# Shaping a nanobody against GloC

The starting design is a 118-residue nanobody resting on the surface loops of its target, the hydroxyacylglutathione hydrolase GloC from Clostridiaceae. All structures and outcomes here are computed rather than measured, so real binding may differ.

Target: MKMSVIQAGAYMTNCYMIIDENTNESIVIDPGDAPDALLKAFKATKTKLSFILLTHGHADHTAAVSEFKKEFGVDVYMNEDDSKLINSGEYMFGTTSENATKCVSDGDELQFGDIKIKCIKTPGHTPGGMCYLIGNCLFSGDTLFNSSIGRTDFPGGNFQTLIDAIKNKLMKLDENIVVYPGHGEKTTIGYEKTHNPFI

Starting nanobody: EVQLVESGGGLVQAGGSLRLSCAASGFTVSSFFMGWYRQAPGKQRVVVASIDKGGKTHYPDSVKGRFTISRDNAKNTVYLQMNSLKPEDTAVYYCAKNVLSRPGSDHWGQGTQVTVSS

The two are predicted to dock like this:
């Protein structure tokens, strides 16, 4: 498994490109802005895009989705609760052209090439926040950050819901799992378990 | 360096209007989510108007229909038009550049006092 990260837009959203080196199939997680730059970076991988994953429906994670849909014609996955908020035109959320074409729920498994993805629903930053566990890598979106957590004071957010999701679902994972957040630097489950000031 | 400077506050009679301005420097207002907040003495700071990158706006019920957030990209400035003002609107009003990810990381101006008398 090979991974690239590209920070996109004014919010410096981490877009992850993940490749199964055995099959040359790939996915993109959170193509958040700068569609021309992200498309150029993706095409340089010379891989077949299988689908797009969204950790949540905020506009700084979705803004390049429509350009990837037009270019590659692939499905986009997100949790239904955030997809509904996009459809309703909710403040801070993406537009309908950036919305999921298919939904994932807690405990679902996806696959591209020979690589399996476990979907973990972690509401609280948004109602439909998702983390994606791929091998030893957790793509946490805006649920868990290095030494911080997602904010919960925007519409649809809830602090106790987020804390419960992190403690009951993420802190139960192997401590060696590397966390790749929606913004900022990577961390580990083990580090956050002992050092995160919000947990 | 990010700076936000609020102006336009003052004393106004109930039923009157005020327009607040938030002049921004060190960033482009149209690239970020921006908000107006208020804080009355002894109360929590609460949002009263928000505008996202795409220009969508949000208001709590207490001010909906009376307050309007807007921006002028050429002046790099965010506005709050406040109409039909009530004594309960008395507060310090703050402009914020919202950070979408982490708690406690918004950038704030120093605030401007609005006092609504009966």
């Amino acid at each position: 498994m090979k991974m690239s990260v590209i920070q996109a837009g004014a919010y410096m959203t981490n877009c992850y490109m993940i490749i199964d080196e055995n099959t040359n199939e790939s996915i993109v997680i959170d193509p958040g802005d700068a569609p021309d730059a992200l498309l150029k970076a993706f095409k340089a991988t010379k891989t077949k895009l299988s689908f797009i994953l969204l950790t949540h429906g905020h506009a700084d994670h979705t803004a390049a989705v429509s350009e990837f849909k037009k270019e590659f014609g692939v499905d986009v996955y997100m949790n239904e609760d955030d997809s509904k908020l996009i459809n309703s035109g909710e403040y801070m959320f993406g537009t309908t052209s950036e919305n999921a074409t298919k939904c994932v729920s807690d405990g679902d498994e996806l696959q591209f090439g020979d690589i399996k993805i476990k979907c973990i629903k972690t509401p609280g930053h948004t109602p439909g926040g998702m983390c994606y566990l791929i091998g030893n890598c957790l793509f946490s979106g805006d649920t868990l950050f290095n030494s911080s957590i997602g904010r919960t004071d925007f519409p649809g957010g809830n602090f106790q819901t987020l804390i419960d999701a992190i403690k009951n679902k993420l802190m139960k994972l192997d401590e060696n799992i590397v966390v790749y957040p929606g913004h900022g630097e990577k961390t580990t489950i083990g580090y956050e378990k002992t050092h995160n000031p919000f947990i | 360096e990010v700076q936000l400077v609020e102006s336009g506050g003052g004393l106004v009679q109930a039923g009157g209007s005020l327009r607040l301005s938030c002049a921004a420097s060190g960033f482009t207002v149209s690239s970020f989510f921006m908000g107006w907040y208020r804080q009355a003495p002894g109360k929590q700071r609460v949002v009263v108007a928000s505008i996202d990158k795409g220009g969508k706006t949000h208001y709590p019920d207490s001010v909906k229909g009376r307050f309007t957030i807007s921006r002028d990209n050429a002046k790099n400035t965010v506005y709050l038009q406040m109409n039909s003002l009530k004594p309960e609107d008395t507060a310090v009003y703050y402009c914020a550049k919202n950070v979408l990810s982490r708690p406690g990381s918004d950038h704030w101006g120093q605030g401007t006092q609005v006092t609504v008398s009966s």

Numbering runs sequentially along each chain, without an antibody scheme. Of the three binding loops, CDR1 covers target Y11, CDR2 lies against target Y91 and M92, and CDR3 stretches from target Y11 to R151 and F198. Each candidate is made from the template, the best design so far, and every replacement is in the binder.

1. In CDR3, V99 makes a backbone hydrogen bond to target R151, and D106 forms a salt bridge with it. Is V99D/D106Q predicted to be good or bad for binding? Result: Bad. D99 keeps the backbone bond, but Q106 only grazes the arginine. Losing the charge pair may be the cost.

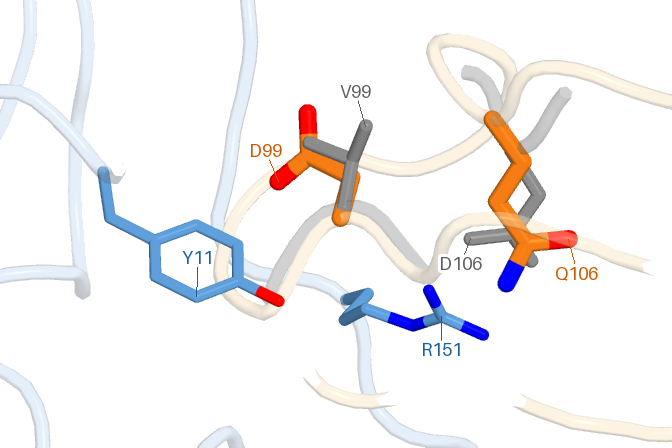
V99D/D106Q beside target Y11 and R151, with old side chains gray, new ones orange and target residues blue. In every panel, a dashed line is a polar contact in that particular model; the text counts only contacts that most of the models share.

2. S50 in CDR2 rests on target Y91, while N98 in CDR3 bonds to target Y11 and touches F154. Keep S50F/N98W, cut it, or call it even? Result: Cut; predicted binding worsens. Both new rings reach target M92, but binder F33 and D52 lose their packing on target Y91, which suggests crowding.

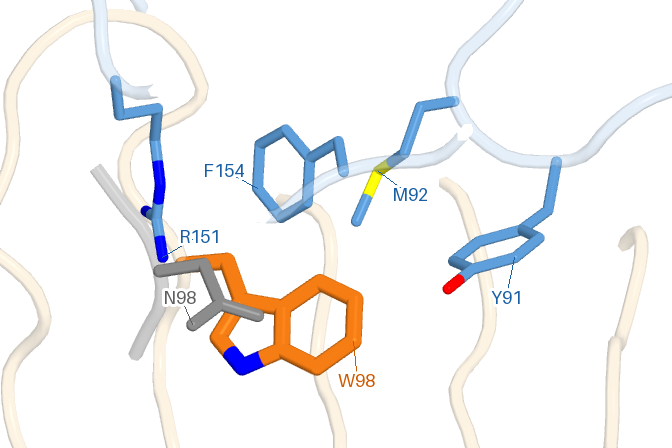
N98W among target Y91, M92, R151 and F154.

3. F32 in CDR1 covers target A10 and Y11, and the binder's H58 in CDR2 meets target Y91 and P155. Does F32L/H58I improve on the template's predicted affinity? Result: No, it is far poorer. The nanobody cannot be placed reliably, so there are no new contacts to explain the loss.

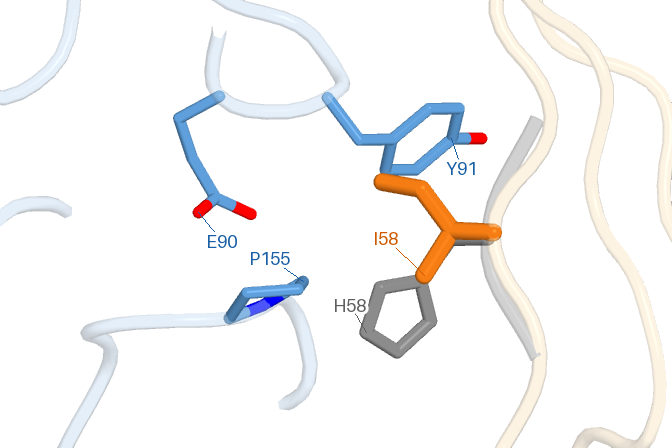
H58I overlaid on the template's pose, near target E90, Y91 and P155.

4. In CDR2, G54 has no steady partner, and K56 hydrogen-bonds to the backbone of target E90 and F93. Is G54R/K56R modelled as a stronger binder than the template? Result: Yes, stronger, and it becomes the template. R54 forms a salt bridge with target E98 and bonds to the target backbone at A63, while R56 bonds to it at F93 and G94. Arginine's reach and multiple hydrogen-bond donors probably suit this oxygen-rich patch.

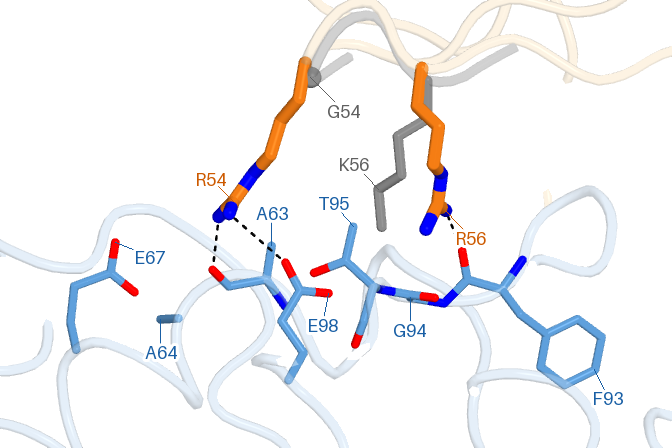
G54R/K56R near target A63, F93, G94 and E98, with the old binder overlaid on the candidate's pose.

5. R56 now holds the target backbone at F93 and G94, and D106 still pairs with target R151. What's the likely effect of R56L/D106K? Result: A large predicted loss in binding. No dependable pose emerges. Leucine's side chain cannot hydrogen-bond and lysine would face another positive charge, so either could be responsible.

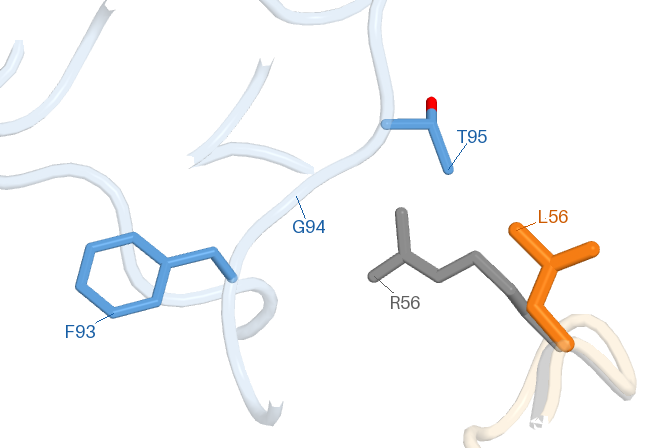
R56L overlaid on the template's pose, beside target F93, G94 and T95.

6. S31 in CDR1 brushes target A10 and Y11, while N98 bonds to target Y11 and now touches M92. Good or bad for predicted binding: S31T/N98L? Result: Good, and both join the template. T31 stays peripheral, and L98 keeps the backbone bond but drops the methionine contact. These contacts do not explain the gain.

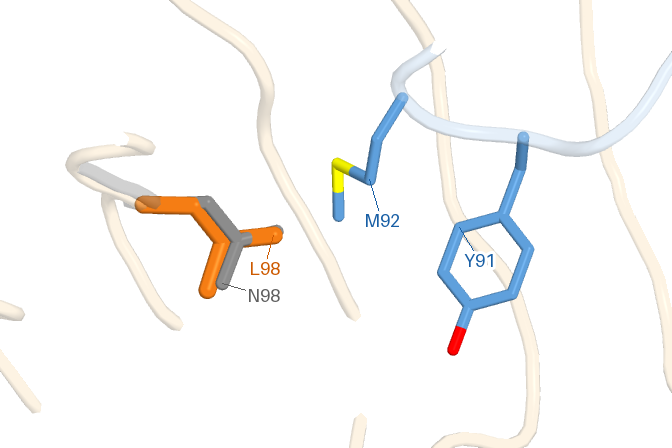
N98L beside target Y91 and M92.

7. F33 in CDR1 sits against target Y11, A59 and M92, and binder H58 against target Y91. What's the call on F33Y/H58R: keep, cut or indifferent? Result: Cut; computed binding worsens. Both new side chains hydrogen-bond to the target backbone, but Y33 leaves target A59 and binder R56 loses its bond to target F93. The added bonds may not repay the cost of stripping water from polar groups.

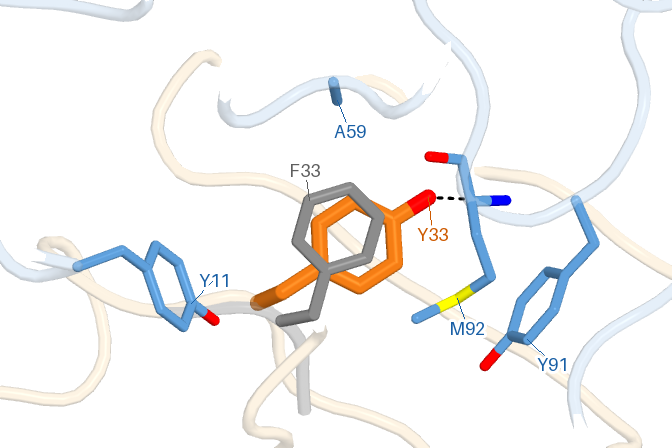
F33Y among target Y11, A59, Y91 and M92.

8. F32 lies over target A10 and Y11, and L100 in CDR3 nestles among target Y11, H58, D60, M92 and F154. Should we expect better affinity from F32V/L100H? Result: No, far poorer predicted affinity. V32 loses target A10, while H100 keeps its neighbors and hydrogen-bonds to target D60. Valine may be too short, and histidine too polar for a partly greasy pocket.

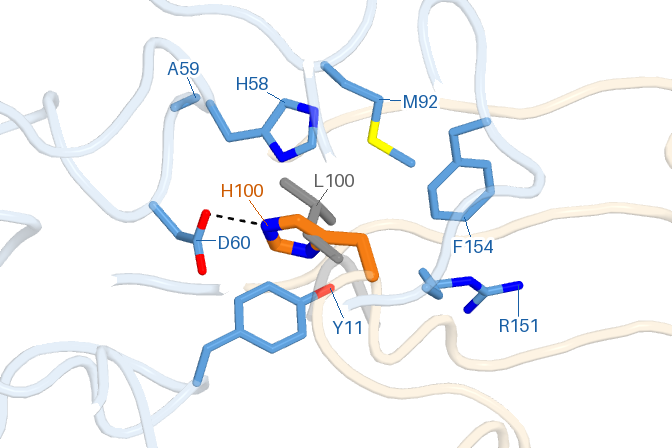
L100H among target Y11, H58, D60, M92 and F154.

9. R56 bonds to the backbone of target F93 and leans on T95, while L100 fills its pocket. Is R56Q/L100I predicted to bind more strongly than the template? Result: No, more weakly. Q56 finds no lasting contact, and binder R54 loses its bond to target A63. I100 touches the same residues as leucine, so the looser CDR2 is a plausible cause, though isoleucine's branching could also matter.

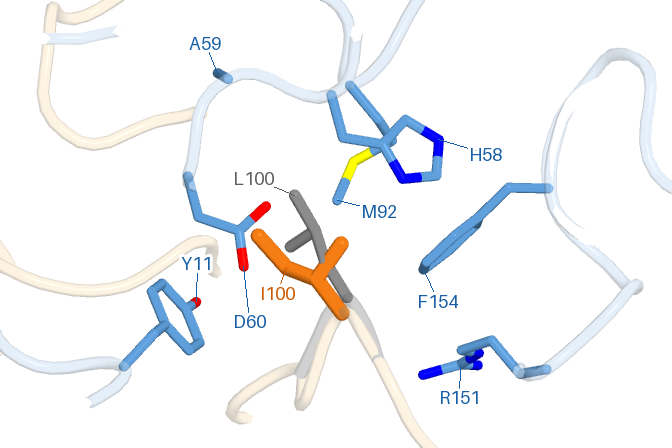
L100I surrounded by target Y11, H58, D60, M92 and F154.

10. L100 sits between target residues including D60 and F154, and D106 pairs with target R151. What is L100H/D106Q likely to do? Result: Likely a large loss in modelled binding. H100 again bonds to target D60, and Q106 trades the salt bridge for a hydrogen bond. Burying a polar ring and removing a charge pair may both hurt.

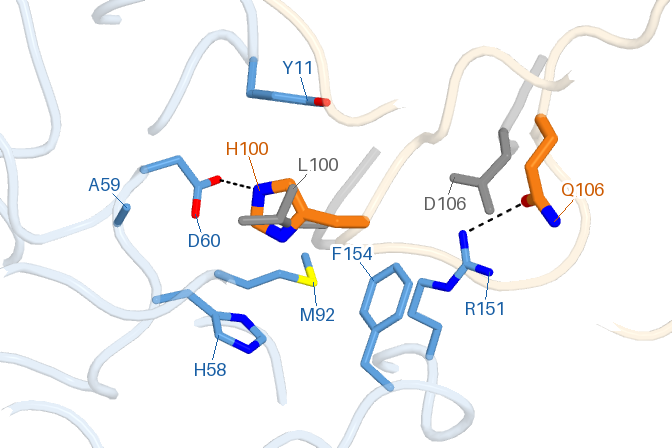
L100H/D106Q with target Y11, D60, R151 and F154.

11. F32 shields target A10 and Y11, while D106 offsets the charge of target R151. Is F32N/D106F good or bad for predicted binding? Result: Very bad. The pose is too uncertain to read contacts from. Chemically, the pair puts a polar group where a ring packed and a ring where a charge was paired, both plausible mismatches.

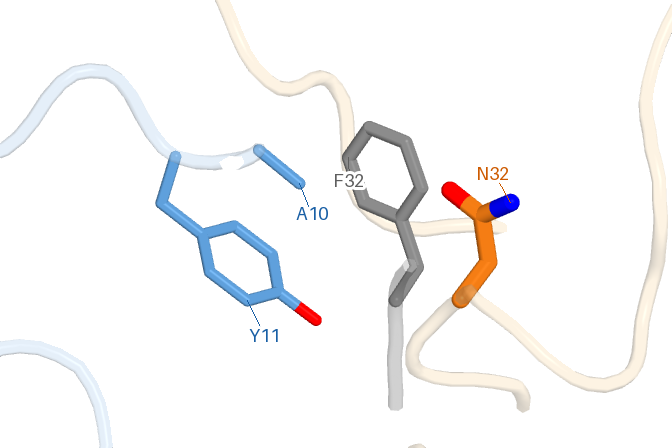
F32N beside target A10 and Y11.

12. In CDR3, V99 makes its backbone bond to target R151, and P103 presses against target R151 and F198. Keep, cut or indifferent on V99K/P103T? Result: Cut; predicted binding falls sharply. K99 retains the bond, but T103 only skims target S148 and F198. Proline's packing and rigidity may be missed, and lysine adds positive charge near the arginine.

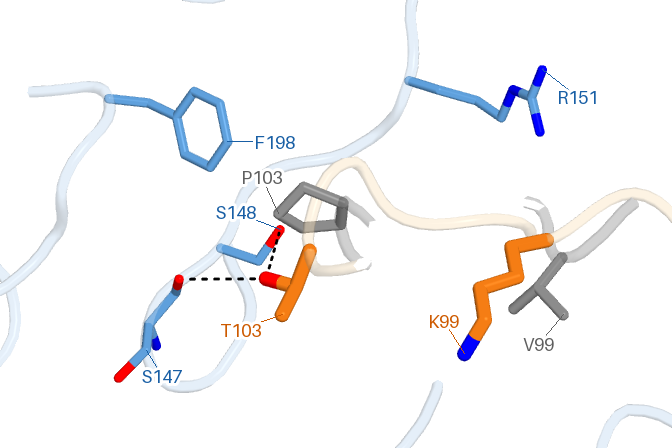
V99K/P103T near target S148, R151 and F198, with the old binder overlaid on the candidate's pose.

13. R102 in CDR3 lies against target F145, and D106 bridges to target R151. Does R102N/D106E give better computed affinity than the template? Result: No, much poorer. N102 still touches the ring and E106 keeps the salt bridge, though it sits near the negative target D153. That repulsion may contribute, as may losing arginine's attraction to an aromatic ring.

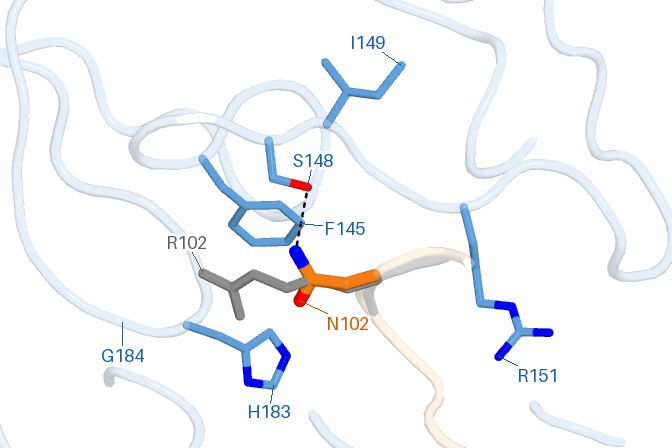
R102N near target F145, S148 and H183.

14. R54 engages target A63 and E98, while R102 rests on target F145. Is R54L/R102S expected to be the stronger binder? Result: No, far weaker in the prediction. L54 gives up both polar links and merely brushes target T95, while S102 stays in touch with the ring. The lost salt bridge is one suspect, and serine's much smaller surface is another.

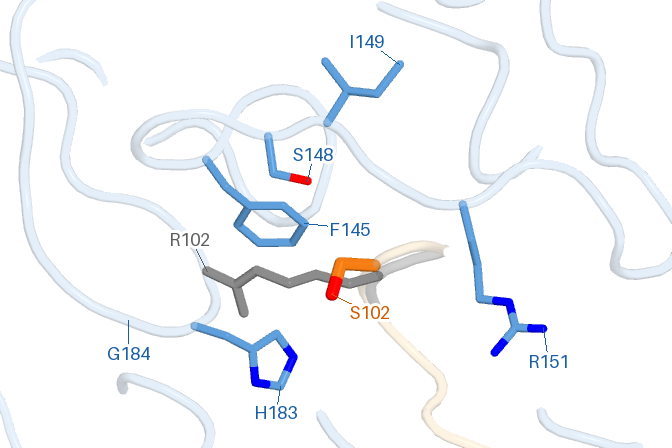
R102S near target F145, S148 and H183.

15. Binder H58 meets target Y91, and P103 meets target R151 and F198. What's the likely effect of H58D/P103V? Result: A steep drop in predicted binding. Both positions keep those partners, and V103 adds a backbone bond to target I149. Elsewhere, binder R54 loses target A63 and binder L100 loses target H58, but these shifts hardly explain so large a fall.

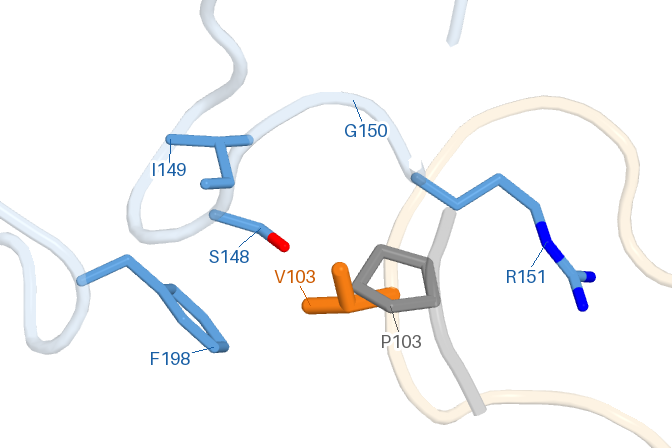
P103V beside target I149, R151 and F198.

16. R102 contacts target F145, and D106 holds target R151. Good or bad for modelled binding: R102D/D106T? Result: Very bad. D102 stays on the ring, T106 offers only a hydrogen bond, and binder P103 loses target F198. An acid is probably a poor partner for an aromatic face, and the salt bridge is gone again.

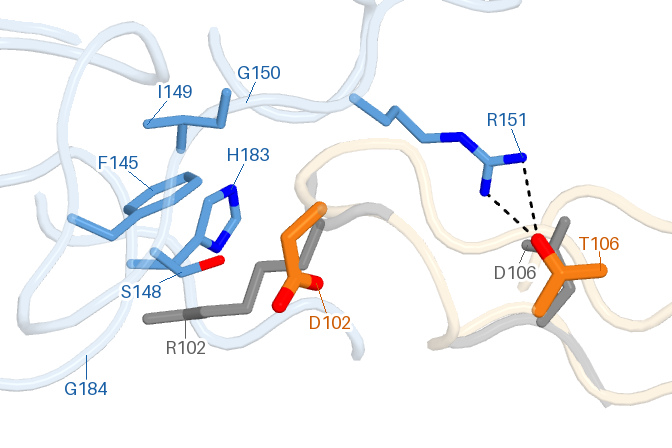
R102D/D106T with target F145, S148, R151 and H183.

17. F33 touches target Y11, A59 and M92, and V99 bonds to target R151. Keep, cut or indifferent on F33A/V99S? Result: Keep; predicted binding improves, and both enter the template. Their backbone bonds survive, and A33 still touches target M92. Binder S50 gains a hydrogen bond to target Y91, while binder D52 gains packing on that tyrosine and a bond to the target backbone at M92. Removing the ring may let CDR2 settle closer, though serine's share cannot be separated.

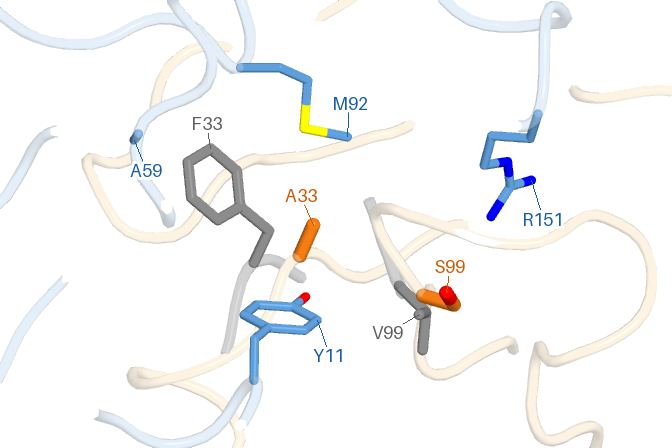
F33A/V99S with target Y11, A59, M92 and R151.

The best design overall carries S31T/F33A/G54R/K56R/N98L/V99S. It is predicted to bind far better than the start, with a confidently modelled interface.

Final nanobody: EVQLVESGGGLVQAGGSLRLSCAASGFTVSTFAMGWYRQAPGKQRVVVASIDKRGRTHYPDSVKGRFTISRDNAKNTVYLQMNSLKPEDTAVYYCAKLSLSRPGSDHWGQGTQVTVSS

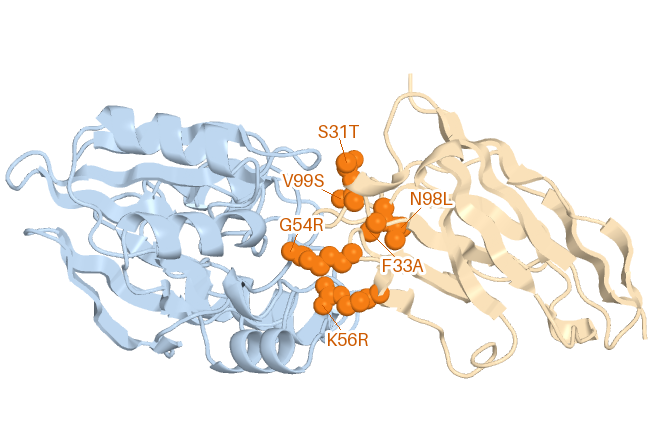
The final complex, with the target pale blue, the binder pale orange and side chains that differ from the start as orange spheres.

What does GloC want from a binder? Replacements always came in pairs, so preferences at single positions are inferences. In CDR3, the predictions favor leucine at 100 in the pocket by target M92 and F154, arginine at 102 on target F145, proline at 103 against target F198, and aspartate at 106 opposite target R151. Binder S101, never varied, adds a backbone bond to that arginine. In CDR1, they favor phenylalanine at 32 over target A10 and Y11. In CDR2, they favor arginines at 54 and 56, reaching target E98 and the backbone around target F93, and histidine at 58 on target Y91.

Binder positions 33, 98 and 99 keep their backbone bonds through every replacement tried, and modest, uncharged side chains fare best there. The predictions argue against extra aromatic bulk near target M92, a polar ring in the leucine pocket, and disturbing the salt bridges to target R151 and E98, even when a new hydrogen bond appears in exchange.